# A nanobody on a bacterial DNA repair methyltransferase

The surface covered by this nanobody lay across two helices of a bacterial methylated-DNA–protein-cysteine methyltransferase and the loops beside them. It offered aromatic side chains, a few charges and glycines with accessible backbone. All structures and outcomes here were computed, and every statement about binding rests on a predicted assessment of the interface, not a measurement.

Target sequence: MIEWSEMDSPLGVLYLAQSGAGLCRLTFGGTEDDFRALLPSRAKSRRNPDALGDARKQLDAYFGGSQVRFRLPVDLGEMTCFQQRVLRRASAIPAGELRSYGELARDVGSPRASRAVGQALGRNPVPIVVPCHRVVGSDGKLTGYSGARGIESKRWLLRFEGAPLGEAPHG

Starting nanobody: DVQLVESGGGLVQPGGSLRLSCAASESKIRGNSMAWYRQGPGEQRELVAVISRKGNTVYADSVKGRFTISRDNAKNMVYLLMSNLRPEDTAVYYCNRLSRKPWGQGTQVTVSS

Here is the predicted structure of the unmutated complex.
């Protein structure tokens, strides 16, 4: 059973879903239909805001300025082992800090895999909570993002977090 | 529970300046990200400026370089300094904690020659 809900945010309406293992999808900048199409077709789903209450509360606190780290289970079970390692390493990047794709590649034991790291981050099913926006090019350039308006959403989140945009990420 | 009152609006000519103020009835501004929104005639409410708990600011593209959001936590105040105003800035302006309801009455800004 997949349970889902919505909430308002500065990035538009967020849609979020959880499985028995944790938060499994987060989108913004699209419609409810777009979001529901991303849910596993094999699983039944239902809207249940109470089930998502902790996730919604932490996201409210993040935008309200009091949440520093998300403490939410995240279900990455549909991703490869490499992709899971990348996303879990990205989850350790604090708000206001940046890392390069190369740094993450080294951290997960695949130092020549920066492109594959970028691809893994692009498939992040729960942006914001898993902070893929904190990973940038070695020159500080923003190269892509899975959220609505792509790079503009990434820039918004980084500015909101106080990250040093335009500087090389040597953290 | 926090009551926010906007003030400082008025009629101004293009190119003019106004300073909007937002007063809280309780000392809860300092722990929150705060924002100014605006709603023009027949339009949806849009986010204009954000100031985070730590003082980081984000602006809508339409107002960058012309508007400045600031906060005074000791006075429980949030401000929006608006410079080089244009007719397109005509709207009711609202202050709130970021992404929070309900809305106050707002303050009307009219930019007209």
């Amino acid at each position: 059973m997949i349970e889902w809900s919505e909430m308002d945010s500065p990035l538009g309406v967020l849609y979020l879903a959880q499985s028995g293992a944790g938060l499994c999808r987060l989108t913004f900048g699209g419609t409810e239909d777009d979001f529901r199409a991303l849910l596993p077709s094999r699983a039944k789903s239902r809207r249940n805001p109470d089930a998502l209450g902790d996730a919604r509360k932490q996201l409210d606190a993040y935008f309200g300025g009091s949440q520093v780290r998300f403490r939410l289970p995240v279900d990455l079970g549909e991703m490869t082992c490499f992709q899971q390692r990348v996303l879990r390493r990205a989850s350790a990047i604090p708000a206001g800090e940046l890392r390069s794709y190369g740094e993450l590649a080294r951290d997960v034991g695949s130092p020549r895999a920066s492109r594959a790291v970028g691809q893994a981050l692009g498939r992040n099913p729960v942006p914001i909570v898993v902070p893929c926006h904190r990973v940038v090019g070695s020159d500080g350039k923003l190269t892509g993002y899975s959220g609505a308006r792509g790079i503009e959403s990434k820039r918004w989140l980084l500015r909101f977090e106080g990250a040093p945009l335009g500087e090389a990420p040597h953290g | 529970d926090v009551q926010l009152v906007e003030s400082g609006g008025g009629l101004v000519q293009p190119g003019g300046s106004l300073r909007l103020s937002c007063a809280a009835s309780e000392s809860k501004i300092r722990g929150n990200s705060m924002a100014w929104y605006r709603q023009g005639p027949g339009e949806q409410r849009e986010l204009v400026a954000v100031i985070s708990r730590k003082g980081n600011t984000v602006y809508a593209d339409s107002v960058k370089g012309r508007f400045t959001i600031s906060r005074d936590n000791a006075k429980n105040m949030v401000y929006l300094l608006m410079s080089n105003l244009r007719p397109e800035d005509t709207a009711v302006y609202y202050c709130n904690r970021l992404s929070r309801k309900p809305w106050g009455q707002g303050t009307q800004v009219t930019v007209s020659s």

Numbering runs sequentially along each chain, not by an antibody scheme. At the outset, the binder's Val50, Ser52, Val58 and Leu98 gathered around the target's Phe160, while Ser33 and Arg53 hydrogen-bonded to the target's backbone between Phe63 and Gly65. Each step edited the baseline, the best design up to that point.

## The CDR1 and CDR2 face

Step 1 combined N32K in CDR1 with V58I in CDR2. Asn32 had grazed the target's Gly64, and Val58 had rested against its Trp156, Arg159 and Phe160. With these edits, the nanobody was predicted to bind more loosely. Both new residues kept the same partners, but the binder's Asn56 lost its hydrogen bond to the Phe160 backbone and its contact with Gly162. That loss may have contributed, though this step could not assign it to either edit.

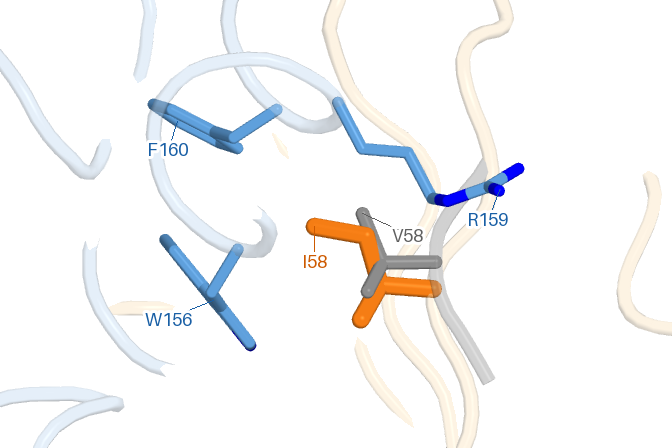
V58I is shown with the target's Trp156, Arg159 and Phe160, with the old side chain gray, the new one orange and target residues blue. These views use one predicted model apiece and draw its polar contacts as dashes; only those that persist from model to model count as bonds in the text.

Step 2 paired R53L in CDR2 with R100M in CDR3. Arg53 had lain against the target's Gly65 and hydrogen-bonded to its backbone, while Arg100 had brushed its Asp60. Introducing the pair brought essentially no shift in predicted binding. Leu53 still covered Gly65, without the hydrogen bond, and Met100 found no steady partner. The arginine's bond seemed dispensable, unless the edits offset each other.

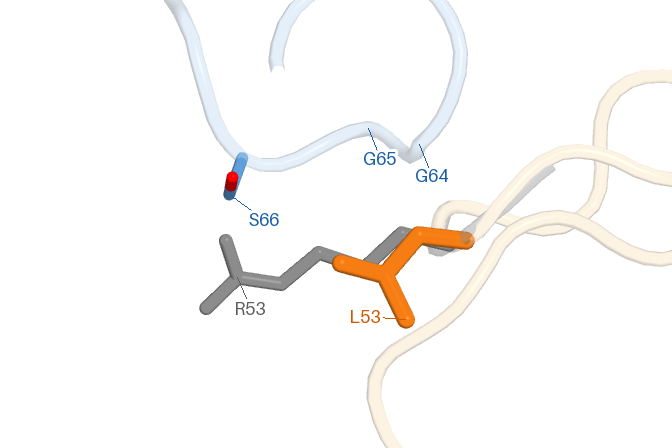
R53L is shown beside the target's Gly64, Gly65 and Ser66.

Step 3 made G31D in CDR1, where the glycine had only skimmed the target's Gly64. The modelled result was practically unaltered binding. Asp31 remained just as marginal, suggesting that its charge had little to interact with.

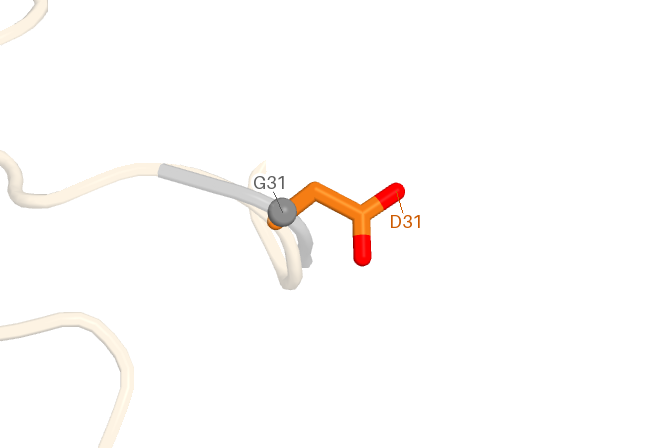
G31D is shown with no target residue close enough to be drawn.

Step 4 made K54Q in CDR2, replacing a lysine with no lasting target contact. The edit improved predicted binding and was carried into the baseline. Gln54 hydrogen-bonded to the backbone of the target's Gly65, while the binder's Arg53 gave up its own bond there. A neutral amide, cheaper to remove from water than a charged group, may have suited this backbone better.

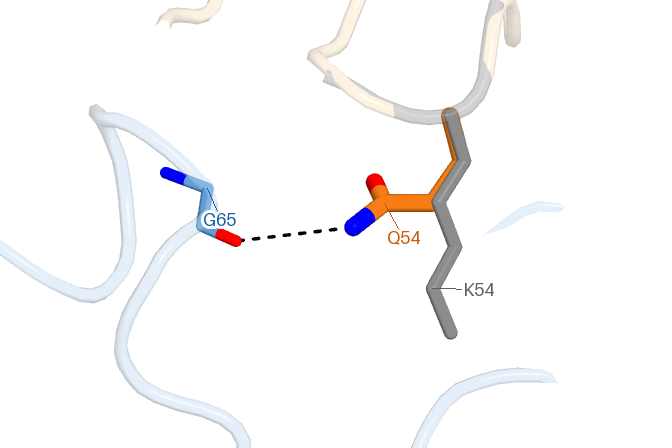
K54Q is shown beside the target's Gly65.

## Beside the target's Pro10 and Gly64

Step 5 made S99N in CDR3, where the serine had lightly touched the target's Asp8, Ser9 and Pro10. Versus the baseline, this variant was probably a much weaker binder. Asn99 pressed against Asp8, and the binder lost Lys101's salt bridge to that residue and Leu98's contact with Phe160. The Gly65 hydrogen bond also passed from Gln54 back to Arg53. The larger side chain may have displaced CDR3.

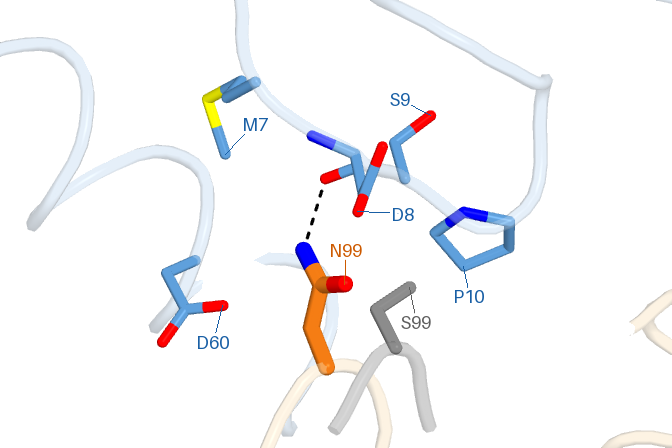
S99N is shown with the target's Met7, Asp8, Ser9, Pro10 and Asp60.

Step 6 tested N32K alone, again replacing the asparagine at the edge of the target's Gly64. This nanobody was expected to hold the target more loosely. Lys32 hardly engaged Gly64, and the binder's Arg53 took over the Gly65 hydrogen bond from Gln54. Both variants containing Lys32 had thus disturbed CDR2 contacts, suggesting an indirect effect on loop placement.

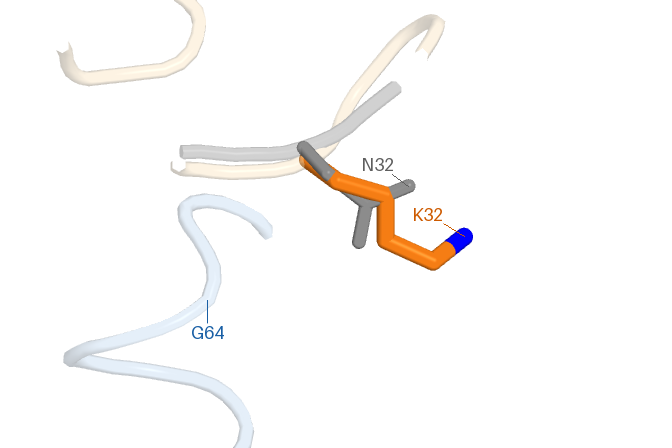
N32K is shown beside the target's Gly64.

Step 7 made S33Y in CDR1. Ser33 had nestled against the target's Gly64, hydrogen-bonding to the backbone of Phe63 and Gly64, including a backbone-to-backbone bond with the glycine. Introducing tyrosine brought a large decline in predicted binding. No reliable pose emerged, so its contacts were unknown. So close an approach between backbones probably left no room for an aromatic ring.

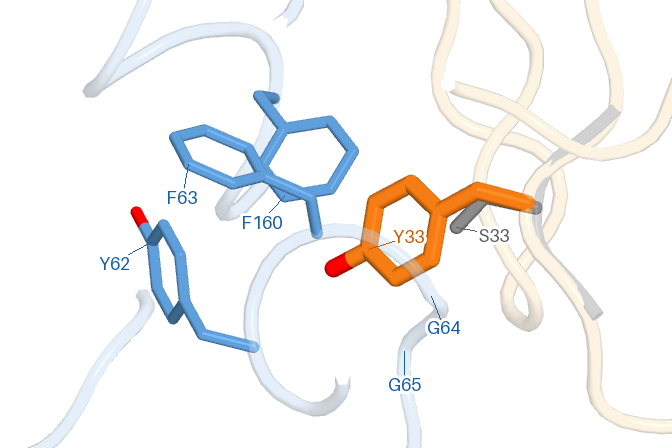
S33Y, laid onto the earlier design's pose, is shown with the target's Tyr62, Phe63, Gly64, Gly65 and Phe160.

## Around the target's Gly65

Step 8 made R53P in CDR2, where the arginine now simply leaned on the target's Gly65. The calculation indicated improved binding, and the proline joined Gln54 in the baseline. Pro53 kept the Gly65 contact, although the binder's Ser52 drew away from Phe160. These contacts did not explain the gain. Proline restricts its own backbone, as arginine and leucine do not, and may have steadied the loop.

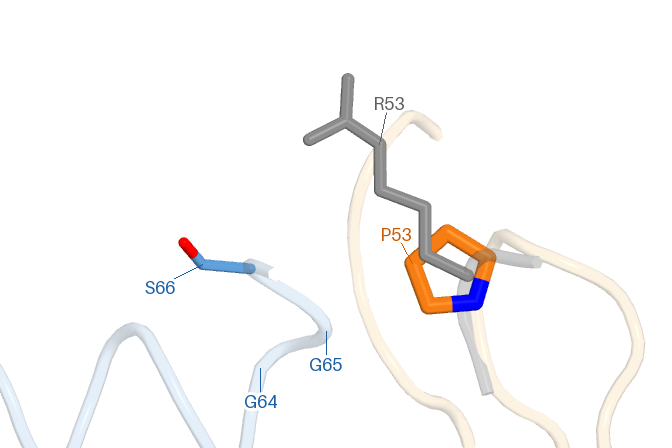
R53P is shown beside the target's Gly64, Gly65 and Ser66.

Step 9 applied G31D to this baseline, in which Gly31 still sat at the fringe of the target's Gly64. The edit had no appreciable effect on computed binding. Asp31 again scarcely reached the target, consistent with a peripheral position.

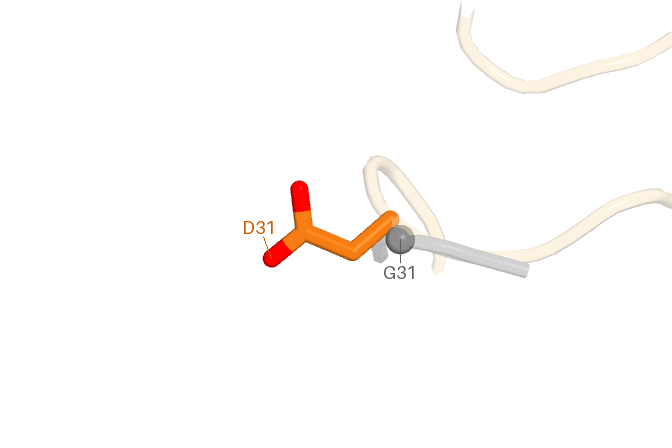
G31D is shown with no target residue near enough to appear.

Step 10 made the reversion Q54K. Gln54 had been hydrogen-bonding to the target's Gly65 backbone and by now also lay against its Gln67. Compared with the baseline, the lysine variant was probably the weaker binder. Lys54 held neither contact, supporting the inference that glutamine contributed directly, with either arginine or proline next to it.

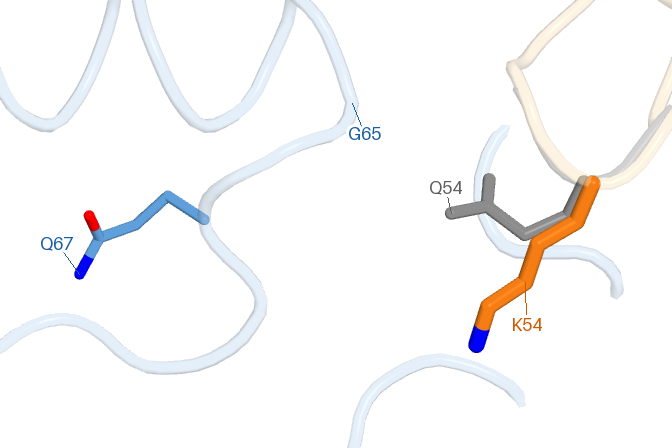
Q54K is shown with the target's Gly65 and Gln67.

Step 11 combined S33G in CDR1 with S99G in CDR3. Ser33 had been hydrogen-bonded to the target's Phe63 and Gly64, and Ser99 had skirted its Asp8, Ser9 and Pro10. The double variant was predicted to bind far more loosely. It could not be placed on the target with confidence. Glycines may have removed packing and made the loops too flexible, but neither edit could be singled out.

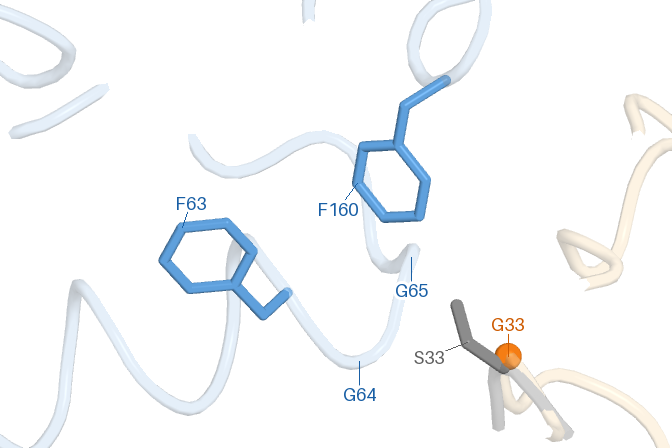
S33G is shown with the target's Phe63, Gly64, Gly65 and Phe160.

Step 12 made Q54N, shortening the side chain that reached the target's Gly65 and Gln67. Introducing asparagine gave a decline in modelled binding. Asn54 kept the amide but made no stable contact, probably because it was one methylene too short. Together with the lysine results, this suggested that both reach and chemistry mattered.

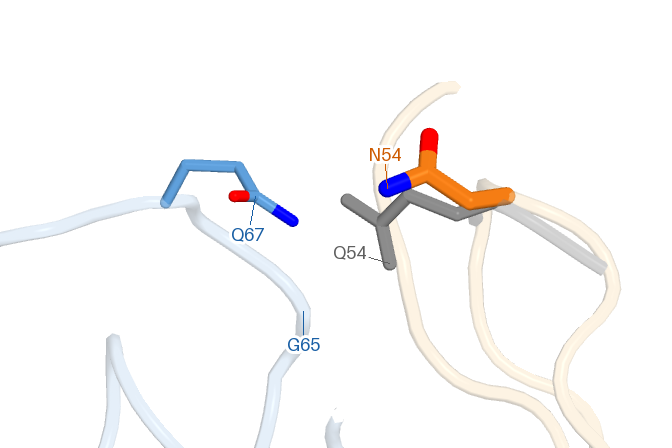
Q54N is shown with the target's Gly65 and Gln67.

## Along the two target helices

Step 13 made R100L in CDR3, replacing the arginine that brushed the target's Asp60. The prediction was impaired binding. Leu100 had no steady partner, and a loose attraction to the aspartate may have been lost. However, methionine had been tolerated here alongside R53L, so charge alone was an uncertain explanation.

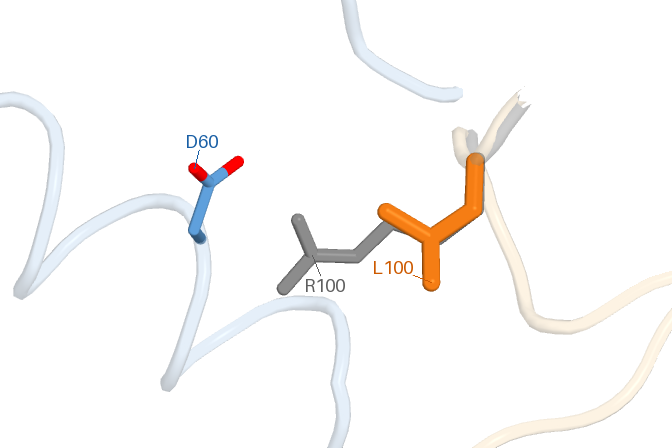
R100L is shown beside the target's Asp60.

Step 14 combined S33A with R100K. Ser33 had bonded to the target's Phe63 and Gly64 backbone, and Arg100 had only just reached Asp60. Together the edits improved predicted binding, and both entered the baseline. Ala33 gave up the hydroxyl's hydrogen bonds but kept the backbone bond and packing with Gly64, and it now touched Phe160. Lys100 formed a salt bridge with Asp60. Elsewhere in the binder, Ser52 regained Phe160 and Leu98 lost Phe63. The gain could have come from the methyl group's fit, the charge pair, or both.

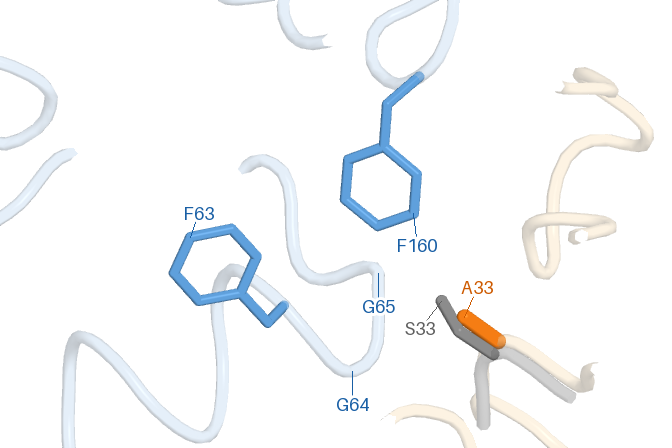
S33A is shown with the target's Phe63, Gly64, Gly65 and Phe160.

Step 15 combined Q54M and N56L in CDR2. Gln54 had engaged the target's Gly65 and Gln67, while Asn56 had hydrogen-bonded to the Phe160 backbone and rested on Gly162. Against the baseline, this variant was probably a far weaker binder. No trustworthy pose was found. Nonpolar replacements could not have supplied the amides' hydrogen bonds, a plausible cause, although their separate effects remained unknown.

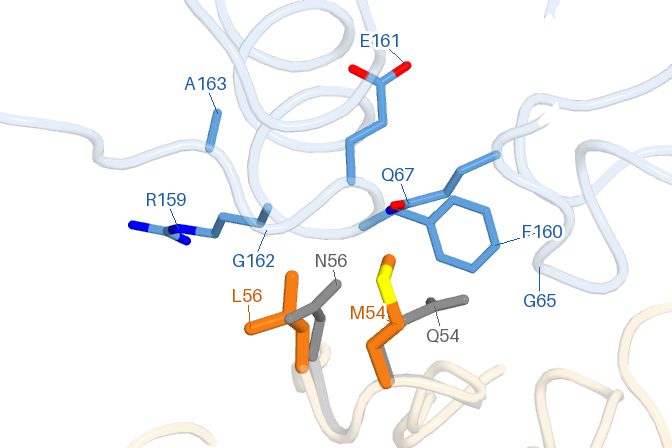
N56L and Q54M, laid onto the earlier design's pose, are shown with the target's Gly65, Gln67, Arg159, Phe160, Glu161, Gly162 and Ala163.

## The interface as a whole

The best design came from step 14 and carried S33A, R53P, K54Q and R100K. It was predicted to bind far better than the starting nanobody, with a confidently modelled interface.

Final nanobody: DVQLVESGGGLVQPGGSLRLSCAASESKIRGNAMAWYRQGPGEQRELVAVISPQGNTVYADSVKGRFTISRDNAKNMVYLLMSNLRPEDTAVYYCNRLSKKPWGQGTQVTVSS

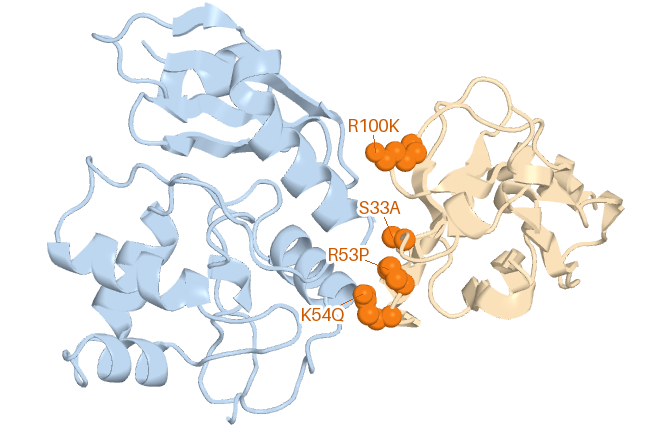
The final complex is shown with the target pale blue, the binder pale orange and side chains that differ from the start as orange spheres.

The predictions favored compact side chains around the target's Phe160, supplied by the binder's Ala33, Val50, Ser52, Val58 and Leu98. Val58 also covered Trp156 and Arg159, and Leu98 reached Pro10. Position 33 suited a small residue that kept its backbone bond to Gly64. On the target's exposed backbone, the favored arrangement was proline at 53 against Gly65, glutamine at 54 bonding to the same glycine, and asparagine at 56 bonding to Phe160. Lysine at 100 complemented Asp60, though it was tested only with Ala33.

The predictions disfavored tyrosine at binder position 33, lysine at 32, asparagine at 99, leucine at 100, and lysine or asparagine at 54. Paired glycines at 33 and 99 and paired nonpolar residues at 54 and 56 fared especially poorly, while position 31 accepted glycine or aspartate alike. Like charges remained close and untested, with the binder's Asp61 near the target's Glu152 and its Lys64 near Arg159. Overall, the modelled target favored close, small-scale packing bordered by amides able to reach its backbone.